User: A lone tryptophan sits among the leucines and charged residues of this site on SdhE, an FAD assembly factor from Rhodobacterales.

The target is: MGAQNVTELEIAMPQFSPKNAVKPVGESIEIRRKRLKIRAWRRGIKEMDLLIGGYADAHLADMDAAALDEFETLMDEHDQDLLSYATGLKPVPDHLKSMLERVIADADHPSWGLMG

The starting minibinder, 94 residues long, is: MDRELVRELERDIDRYGALAAVLYAGLDGPEKREALAAVRRQRRMLAEIVARYRRGEDIAAVSRRNIRILRRLFLRAADDYAREAARERREDAQ

The predicted pose of the binder on its target:
């Protein structure tokens, strides 16, 4: 009955906190792209893998260093926060707005709705 | 406009409820836990938007377009979980 259980929410977040990610120093842009692709597909939540990983597959090769910085910064956010920002449930921090909107817009695939 | 959005979200909440019932019937083990967590997460997010509207709070910042895009993603992910579970149920039943 009182099963509005906070445990489920808190357990899901700590094991893959993006702010605990180790970032190499001095890496080449090619190595950085490979690292970020792995990170984009290893979110742990399938829908976020599809969202973030899909964007990486489509765009990583064309990102310059500034775009890679934006994308990496976006991936530092927890997945539940990203979902809340995307829906408008929480205000989007200004520094995330541009990249988040591009990531969401790239996920606009009418064919995916046909698969459901 | 807000009323139409909220009715759309209420239908989505019901759809995710029906999906949860199917997943309960067809899954066992860790895949069930993950699929149900995904459905609950999506329902909770939509339910909070509906609750804000019913409390008279402002939902003008809520993006109908982005919610529709995310809905397609969530349905795709849920379908993938269901297909994986059906394959494993057949394999585990031998």
């Amino acid at each position: 009955m009182g099963a509005q259980n906070v445990t489920e929410l808190e357990i899901a977040m700590p094991q893959f906190s993006p702010k605990n990610a180790v970032k190499p120093v001095g890496e080449s842009i090619e190595i950085r792209r490979k690292r970020l692709k792995i990170r984009a597909w290893r979110r742990g939540i399938k829908e976020m893998d599809l969202l973030i990983g899909g964007y990486a597959d489509a765009h990583l090769a064309d990102m310059d260093a500034a775009a890679l910085d934006e994308f990496e910064t976006l991936m530092d956010e927890h997945d539940q926060d990203l979902l809340s920002y995307a829906t408008g449930l929480k205000p989007v921090p200004d520094h995330l707005k541009s990249m988040l909107e591009r990531v969401i817009a790239d996920a606009d695939h009418p064919s995916w709705g046909l698969m459901g | 406009m807000d009323r139409e959005l909220v009715r759309e979200l209420e239908r989505d909440i019901d759809r995710y409820g029906a999906l949860a019932a199917v997943l309960y019937a067809g899954l066992d083990g860790p895949e069930k836990r993950e699929a149900l967590a995904a459905v609950r997460r999506q329902r909770r997010m939509l339910a909070e938007i509906v609750a804000r509207y019913r409390r008279g709070e402002d939902i003008a910042a809520v993006s109908r377009r982005n919610i529709r895009i995310l809905r397609r993603l969530f349905l795709r992910a849920a379908d993938d979980y269901a297909r994986e579970a059906a394959r494993e149920r057949r394999e585990d039943a031998q």

Expert: Every structure and change in binding discussed here is predicted, not measured.

User: Do p.Ala77Glu and p.Asp79Glu, together in the binder's third helix, sacrifice predicted binding strength?

Expert: No, predicted strength improves, and this becomes the running best. Binder Ala77 rests against target Lys46 and Glu47, whereas the longer, negative glutamate forms a salt bridge with Lys46 and touches target Leu50. Binder position 79 has no steady contact either way, so the bridge is the likelier cause, though this trial cannot separate the substitutions.

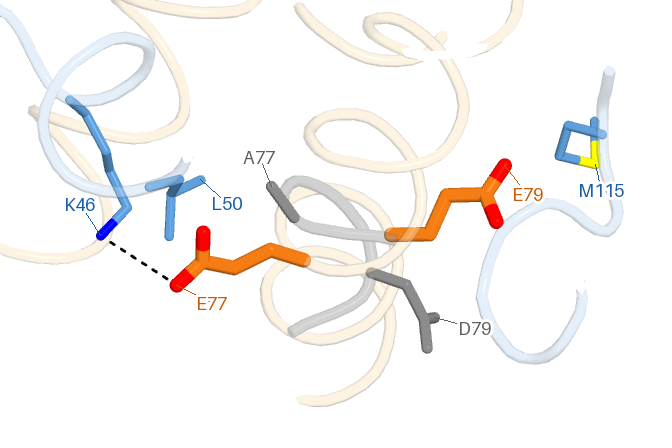
Substitutions p.Ala77Glu and p.Asp79Glu, with old side chains gray, new ones orange, and target Lys46, Leu50 and Met115 blue. Throughout, dashed lines are the polar contacts of just the one model drawn; the description keeps to bonds found in a majority of the models.

User: Does pairing p.Arg41Thr in helix 2 with p.Arg72Leu in helix 3 do anything to modelled binding at all?

Expert: Yes, it greatly weakens it in the model. Binder Arg41 and Arg72 form salt bridges with target Glu47 and Asp108, respectively, which neutral replacements cannot do. That plausibly explains the loss, but the variant has no reliable placement to inspect.

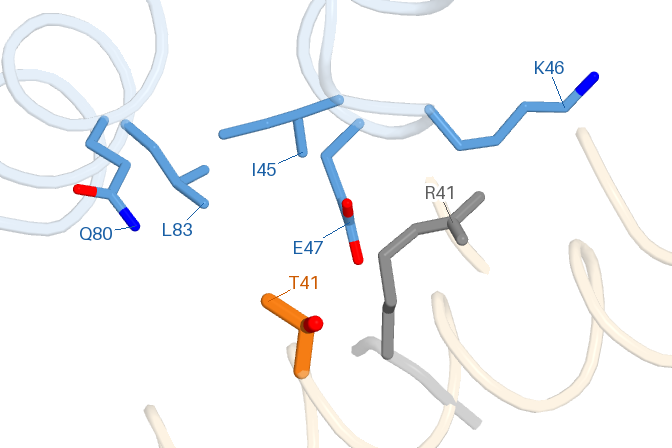
Substitution p.Arg41Thr, with target residues including Ile45, Glu47 and Leu83.

User: Does p.Ser63Asn, in the loop before helix 3, represent a predicted improvement?

Expert: No; computed binding is about the same, and the running best stands. Both residues hydrogen-bond to target Thr87 backbone to backbone, a link that needs no particular side chain.

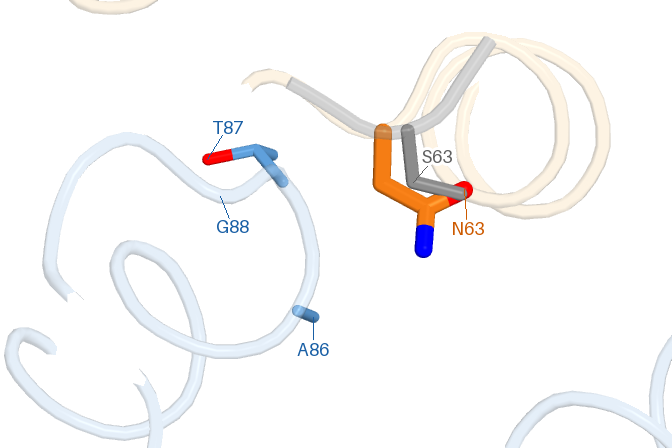
Substitution p.Ser63Asn beside target Ala86, Thr87 and Gly88.

User: Does p.Asn66Gln, in helix 3, weaken or strengthen the modelled association?

Expert: It is predicted to weaken it sharply. Binder Asn66 hydrogen-bonds to the backbone of target Ala86 and touches target Ile104. Glutamine keeps only the latter contact, and the binder loop's bond to target Thr87 gives way to one with Gly88. An extra methylene probably carries the amide past its partner.

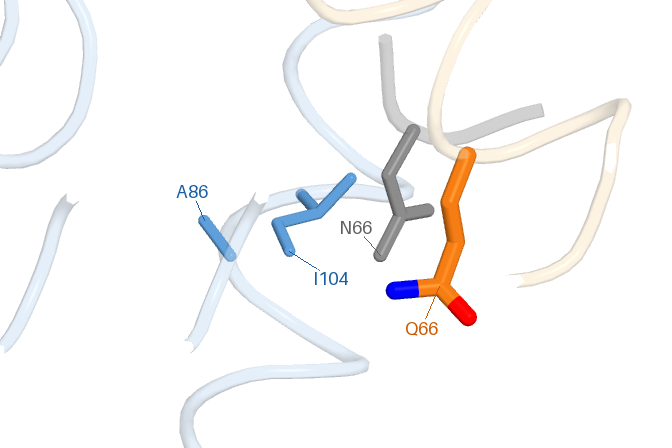
Substitution p.Asn66Gln with target Ala86 and Ile104.

User: True or false: p.Arg72Leu alone makes this a weaker binder in the predictions.

Expert: True, it is predicted to be far weaker. The salt bridge to target Asp108 disappears, and the binder shifts, with its new leucine against target Leu50, Leu51 and Trp112. Those hydrophobic contacts apparently cannot replace a charge pair that helps position the helix.

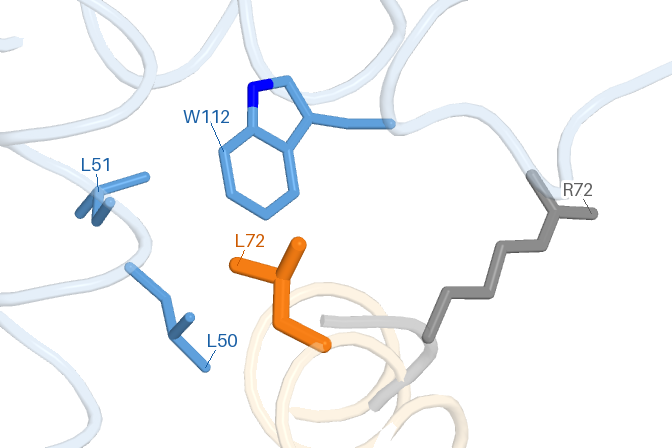
Substitution p.Arg72Leu with target Leu50, Leu51 and Trp112.

User: After p.Ile69Val in helix 3, is the binder expected to bind more or less avidly?

Expert: More avidly, the prediction suggests, making this the running best. Valine is one carbon smaller but meets the same target residues, Ile104, Ala107 and Asp108. Binder Met45 and Ile49 gain contact with target Leu89, and binder Arg65 with target Ile104, while some other contacts lapse. The smaller side chain may let the helices settle better.

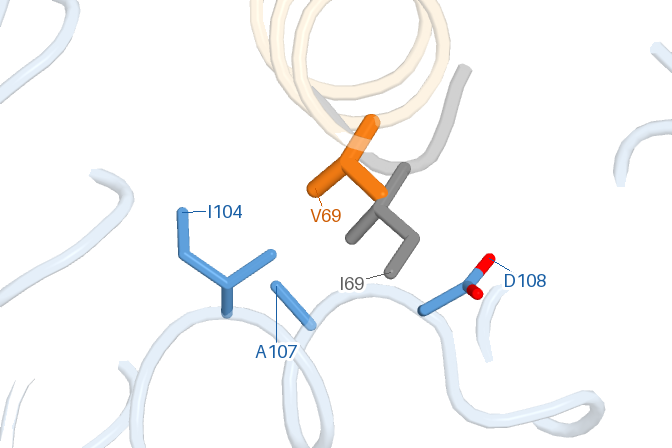
Substitution p.Ile69Val against target Ile104, Ala107 and Asp108.

User: On this new background, does p.Ser63Asn sacrifice predicted strength?

Expert: Yes, predicted strength is sacrificed. The backbone bond to target Thr87 survives, but binder Arg65 loses its salt bridge to target Glu101 and its contact with Ile104. A substitution tolerated in one design can be costly in a close relative.

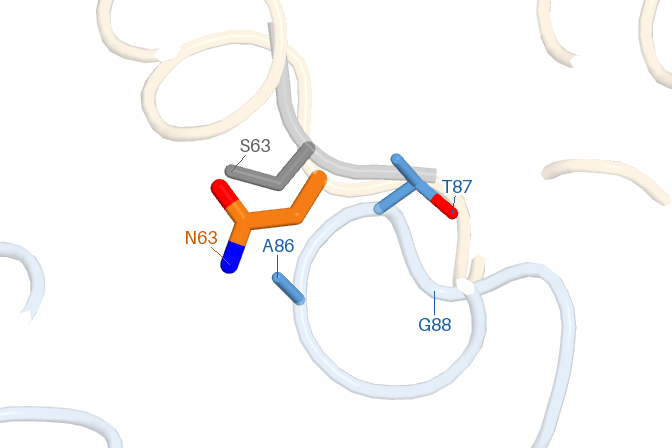
Substitution p.Ser63Asn near target Ala86, Thr87 and Gly88.

User: Do p.Ala25Arg in helix 1 and p.Asp58Pro in a loop together do anything to computed binding?

Expert: Not really, the pair is predicted to be neutral and is not kept. Neither position steadily touches the target, before or after. Elsewhere, hydrogen bonds to the target backbone at Thr87 and Leu89 go, while one at Gly88 and some packing appear, perhaps in compensation.

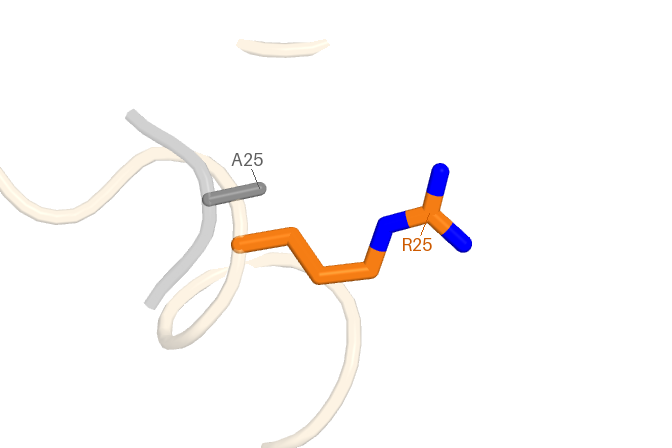
Substitution p.Ala25Arg, with no target residue near enough to draw.

User: Does p.Ala82Ile, late in helix 3, represent an improvement in modelled binding?

Expert: No, a predicted regression. Neither alanine nor the bulkier isoleucine has a lasting contact with the target, so the contacts leave this unexplained.

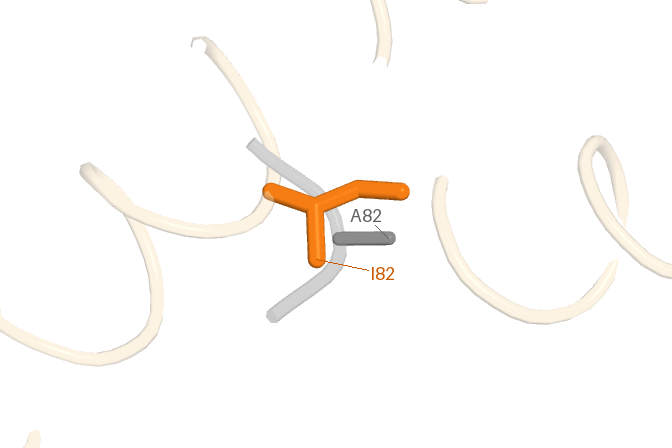
Substitution p.Ala82Ile, with no target residue within drawing range.

User: Does p.Val39Ile in helix 2, combined with p.Val69Ile, weaken or strengthen the predicted association?

Expert: It weakens it in the model. Binder position 39 stays off the interface. Isoleucine at 69 keeps valine's partners, but binder Arg65 lets go of target Glu101 and Ile104. This fits the earlier preference for valine, although position 39 may contribute.

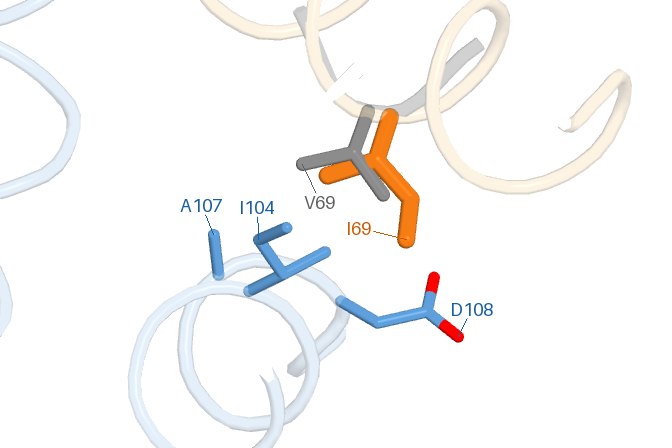
Substitution p.Val69Ile against target Ile104, Ala107 and Asp108.

User: True or false: p.Glu34Ala in helix 2 plus p.Leu73Ala in helix 3 weakens computed binding.

Expert: True, computed binding becomes much weaker. Binder Leu73 nestles against target Leu50, Leu51 and Trp112; alanine reaches only Leu50, and the binder moves. Binder position 34 merely grazes target Lys46 either way, so leaving the hydrophobic patch underfilled is the likelier cause, though it is not isolated.

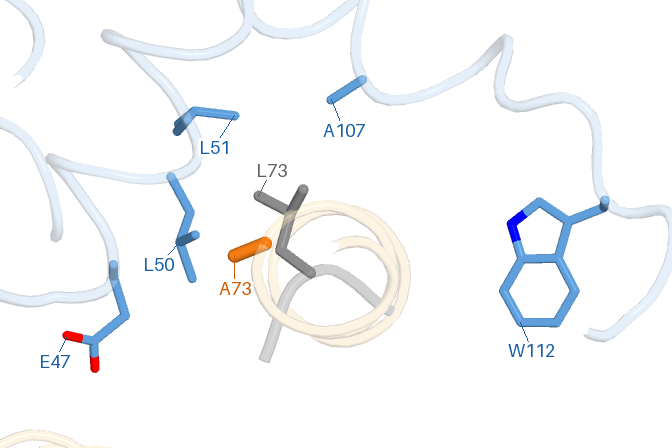
Substitution p.Leu73Ala, with target residues including Leu50, Leu51 and Trp112.

User: After p.Ser63Asn with p.Asn66Leu, is modelled binding more or less avid?

Expert: Less avid, it seems from the model. Binder Asn63 keeps the backbone bond to target Thr87. Binder Leu66 lies against target Leu51, Ala86 and Thr87, but its nonpolar side chain cannot make asparagine's hydrogen bond to Ala86. Since p.Ser63Asn already hurts this background, leucine's share is uncertain.

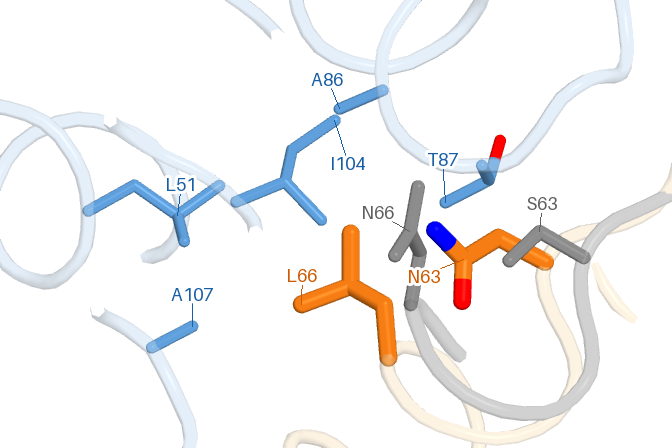
Substitutions p.Asn66Leu and p.Ser63Asn, with target residues including Leu51, Ala86, Thr87 and Ile104.

User: Does p.Ser63Asn with p.Glu77Ala sacrifice predicted strength?

Expert: Yes, predicted strength falls. Binder position 63 now touches target Thr87 without the backbone bond. Binder Glu77 only brushes target Lys46 in the running best; alanine contacts that lysine but offers no opposite charge. Either substitution could be responsible.

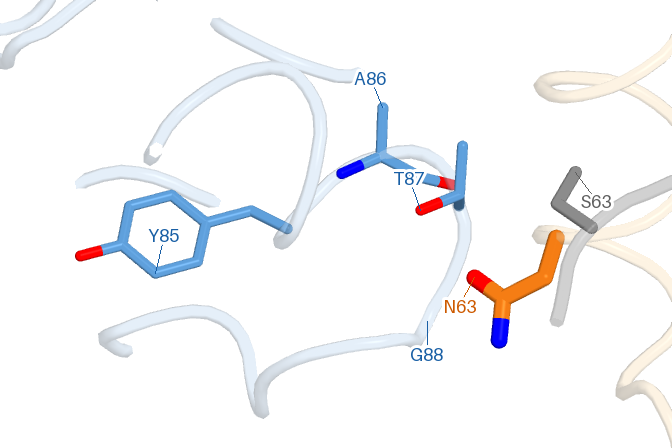
Substitution p.Ser63Asn with target Tyr85, Ala86, Thr87 and Gly88.

User: Do p.Gln42Ser and p.Glu48Asp, together in helix 2, affect modelled binding at all?

Expert: Yes, they are predicted to weaken it severely. Binder Ser42 retains glutamine's hydrogen bond to target Glu47 but loses the packing against it, while position 48 hardly reaches target Leu89 in either form. Binder Arg41 and Leu70 also leave target Leu83. Side-chain length may matter here, but these modest changes only partly explain so large a drop.

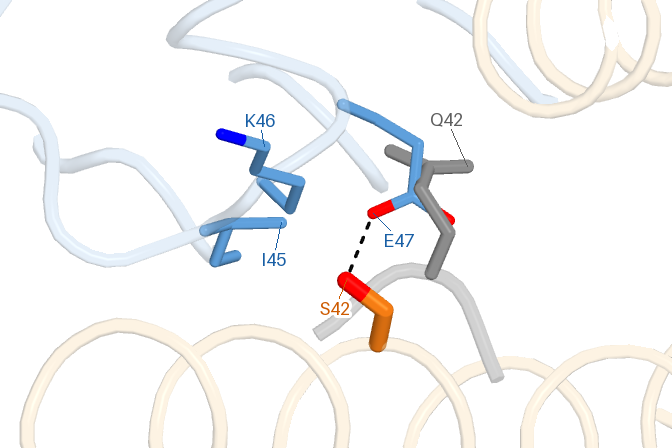
Substitution p.Gln42Ser beside target Ile45, Lys46 and Glu47.

User: Does p.Glu77Ala alone represent a predicted improvement?

Expert: No, computed binding regresses. Alanine makes firmer contact with target Lys46 than glutamate does, yet the negative charge is gone, as is binder Ser63's bond to target Thr87. Attraction to the lysine may count even without a steady salt bridge.

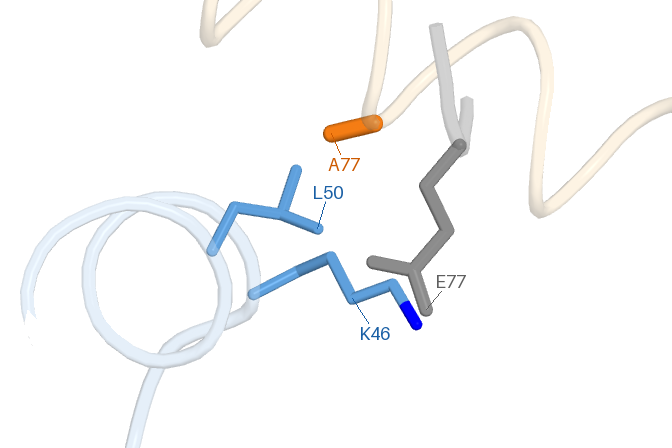
Substitution p.Glu77Ala with target Lys46 and Leu50.

User: Do p.Glu34Leu and p.Ala38Leu, both in helix 2, weaken or strengthen the computed association?

Expert: Together they weaken it greatly, by prediction. Binder position 34 loses its faint contact with target Lys46. Binder Leu38 presses on target Glu47, which alanine only skims. Hydrophobic bulk probably suits this charged patch poorly, though neither substitution is tested alone.

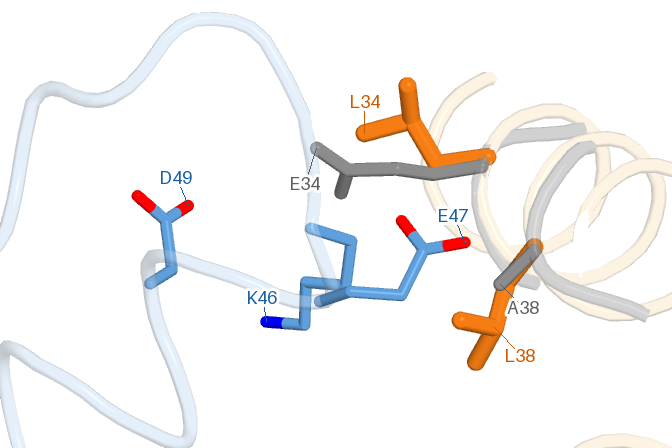
Substitutions p.Ala38Leu and p.Glu34Leu near target Lys46, Glu47 and Asp49.

User: True or false: p.Glu77Gln makes the binder weaker in the model.

Expert: True, modelled binding weakens. Like glutamate, glutamine only grazes target Lys46, and it also skims Leu50. It is similar in size but neutral, so with alanine also falling short, charge is the likeliest advantage of binder Glu77.

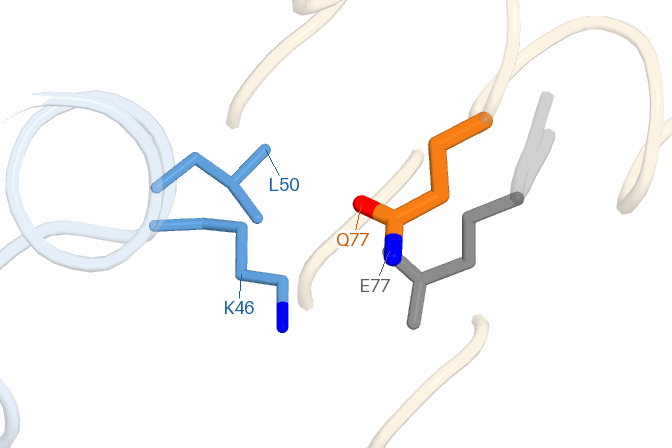
Substitution p.Glu77Gln with target Lys46 and Leu50.

User: After p.Arg41Tyr and p.Arg52Asn in helix 2, is the binder expected to bind more or less avidly?

Expert: Far less avidly, the prediction suggests. Binder Arg41 bridges to target Glu47 and lies along Ile45 and Leu83; tyrosine meets target Gln80 instead. Binder Arg52 hydrogen-bonds to the backbone of target Leu89, a residue the shorter asparagine scarcely reaches. The binder shifts, plausibly because helix 2 loses both anchors.

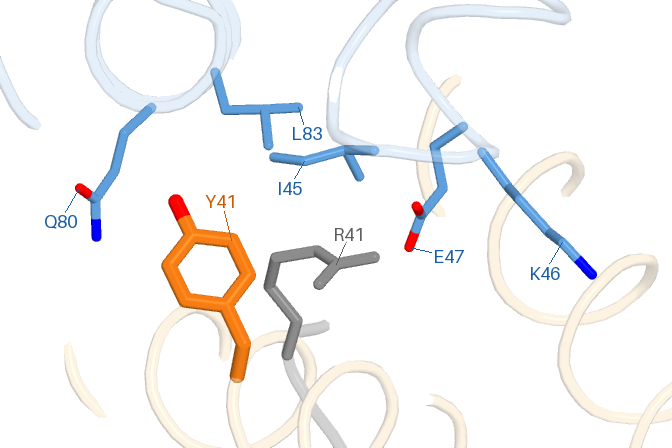
Substitution p.Arg41Tyr, with target residues including Ile45, Glu47, Gln80 and Leu83.

User: Which design comes out best overall?

Expert: The one carrying p.Ile69Val, p.Ala77Glu and p.Asp79Glu. It is predicted to bind far better than the start, with a confidently modelled interface.

Its sequence is: MDRELVRELERDIDRYGALAAVLYAGLDGPEKREALAAVRRQRRMLAEIVARYRRGEDIAAVSRRNIRVLRRLFLREAEDYAREAARERREDAQ

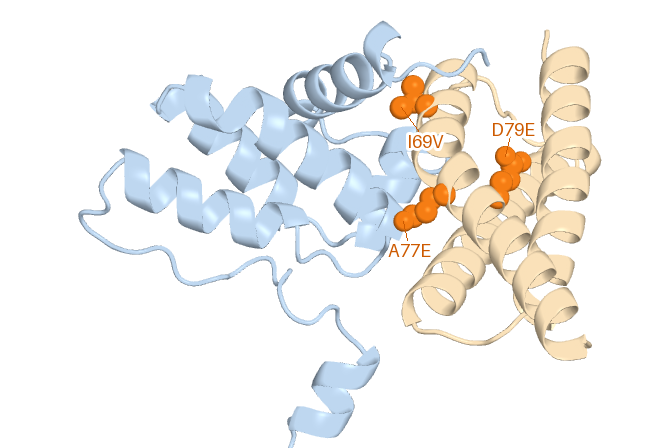
The final complex, with the target pale blue, the binder pale orange and the side chains that differ from the start as orange spheres.

User: What does this target want from a binder?

Expert: The predictions favor a hydrophobic center bordered by complementary charges. In the center, binder Leu73 covers target Leu50, Leu51 and Trp112, while binder Met45, Ile49, Ile67 and Leu70 share the surface formed by target Leu83, Thr87 and Leu89. At binder position 69, valine is preferred to isoleucine.

Around that center, binder Arg41, Arg65 and Arg72 pair with target Glu47, Glu101 and Asp108, respectively, and binder position 77 favors a negative charge near target Lys46. Hydrogen bonds complete the fit: binder Arg52, Ser63 and Asn66 hold the target backbone at Leu89, Thr87 and Ala86, and binder Gln42 reaches target Glu47.

Single substitutions in the binder argue against leucine at 72, glutamine at 66, a neutral residue at 77, isoleucine at 82 and, once Val69 is present, asparagine at 63. Paired substitutions, with less certain attribution, argue against shrinking Leu73, shortening Gln42 and Glu48, replacing Arg41 and Arg52, or putting leucines at 34 and 38 beside the target's charged patch.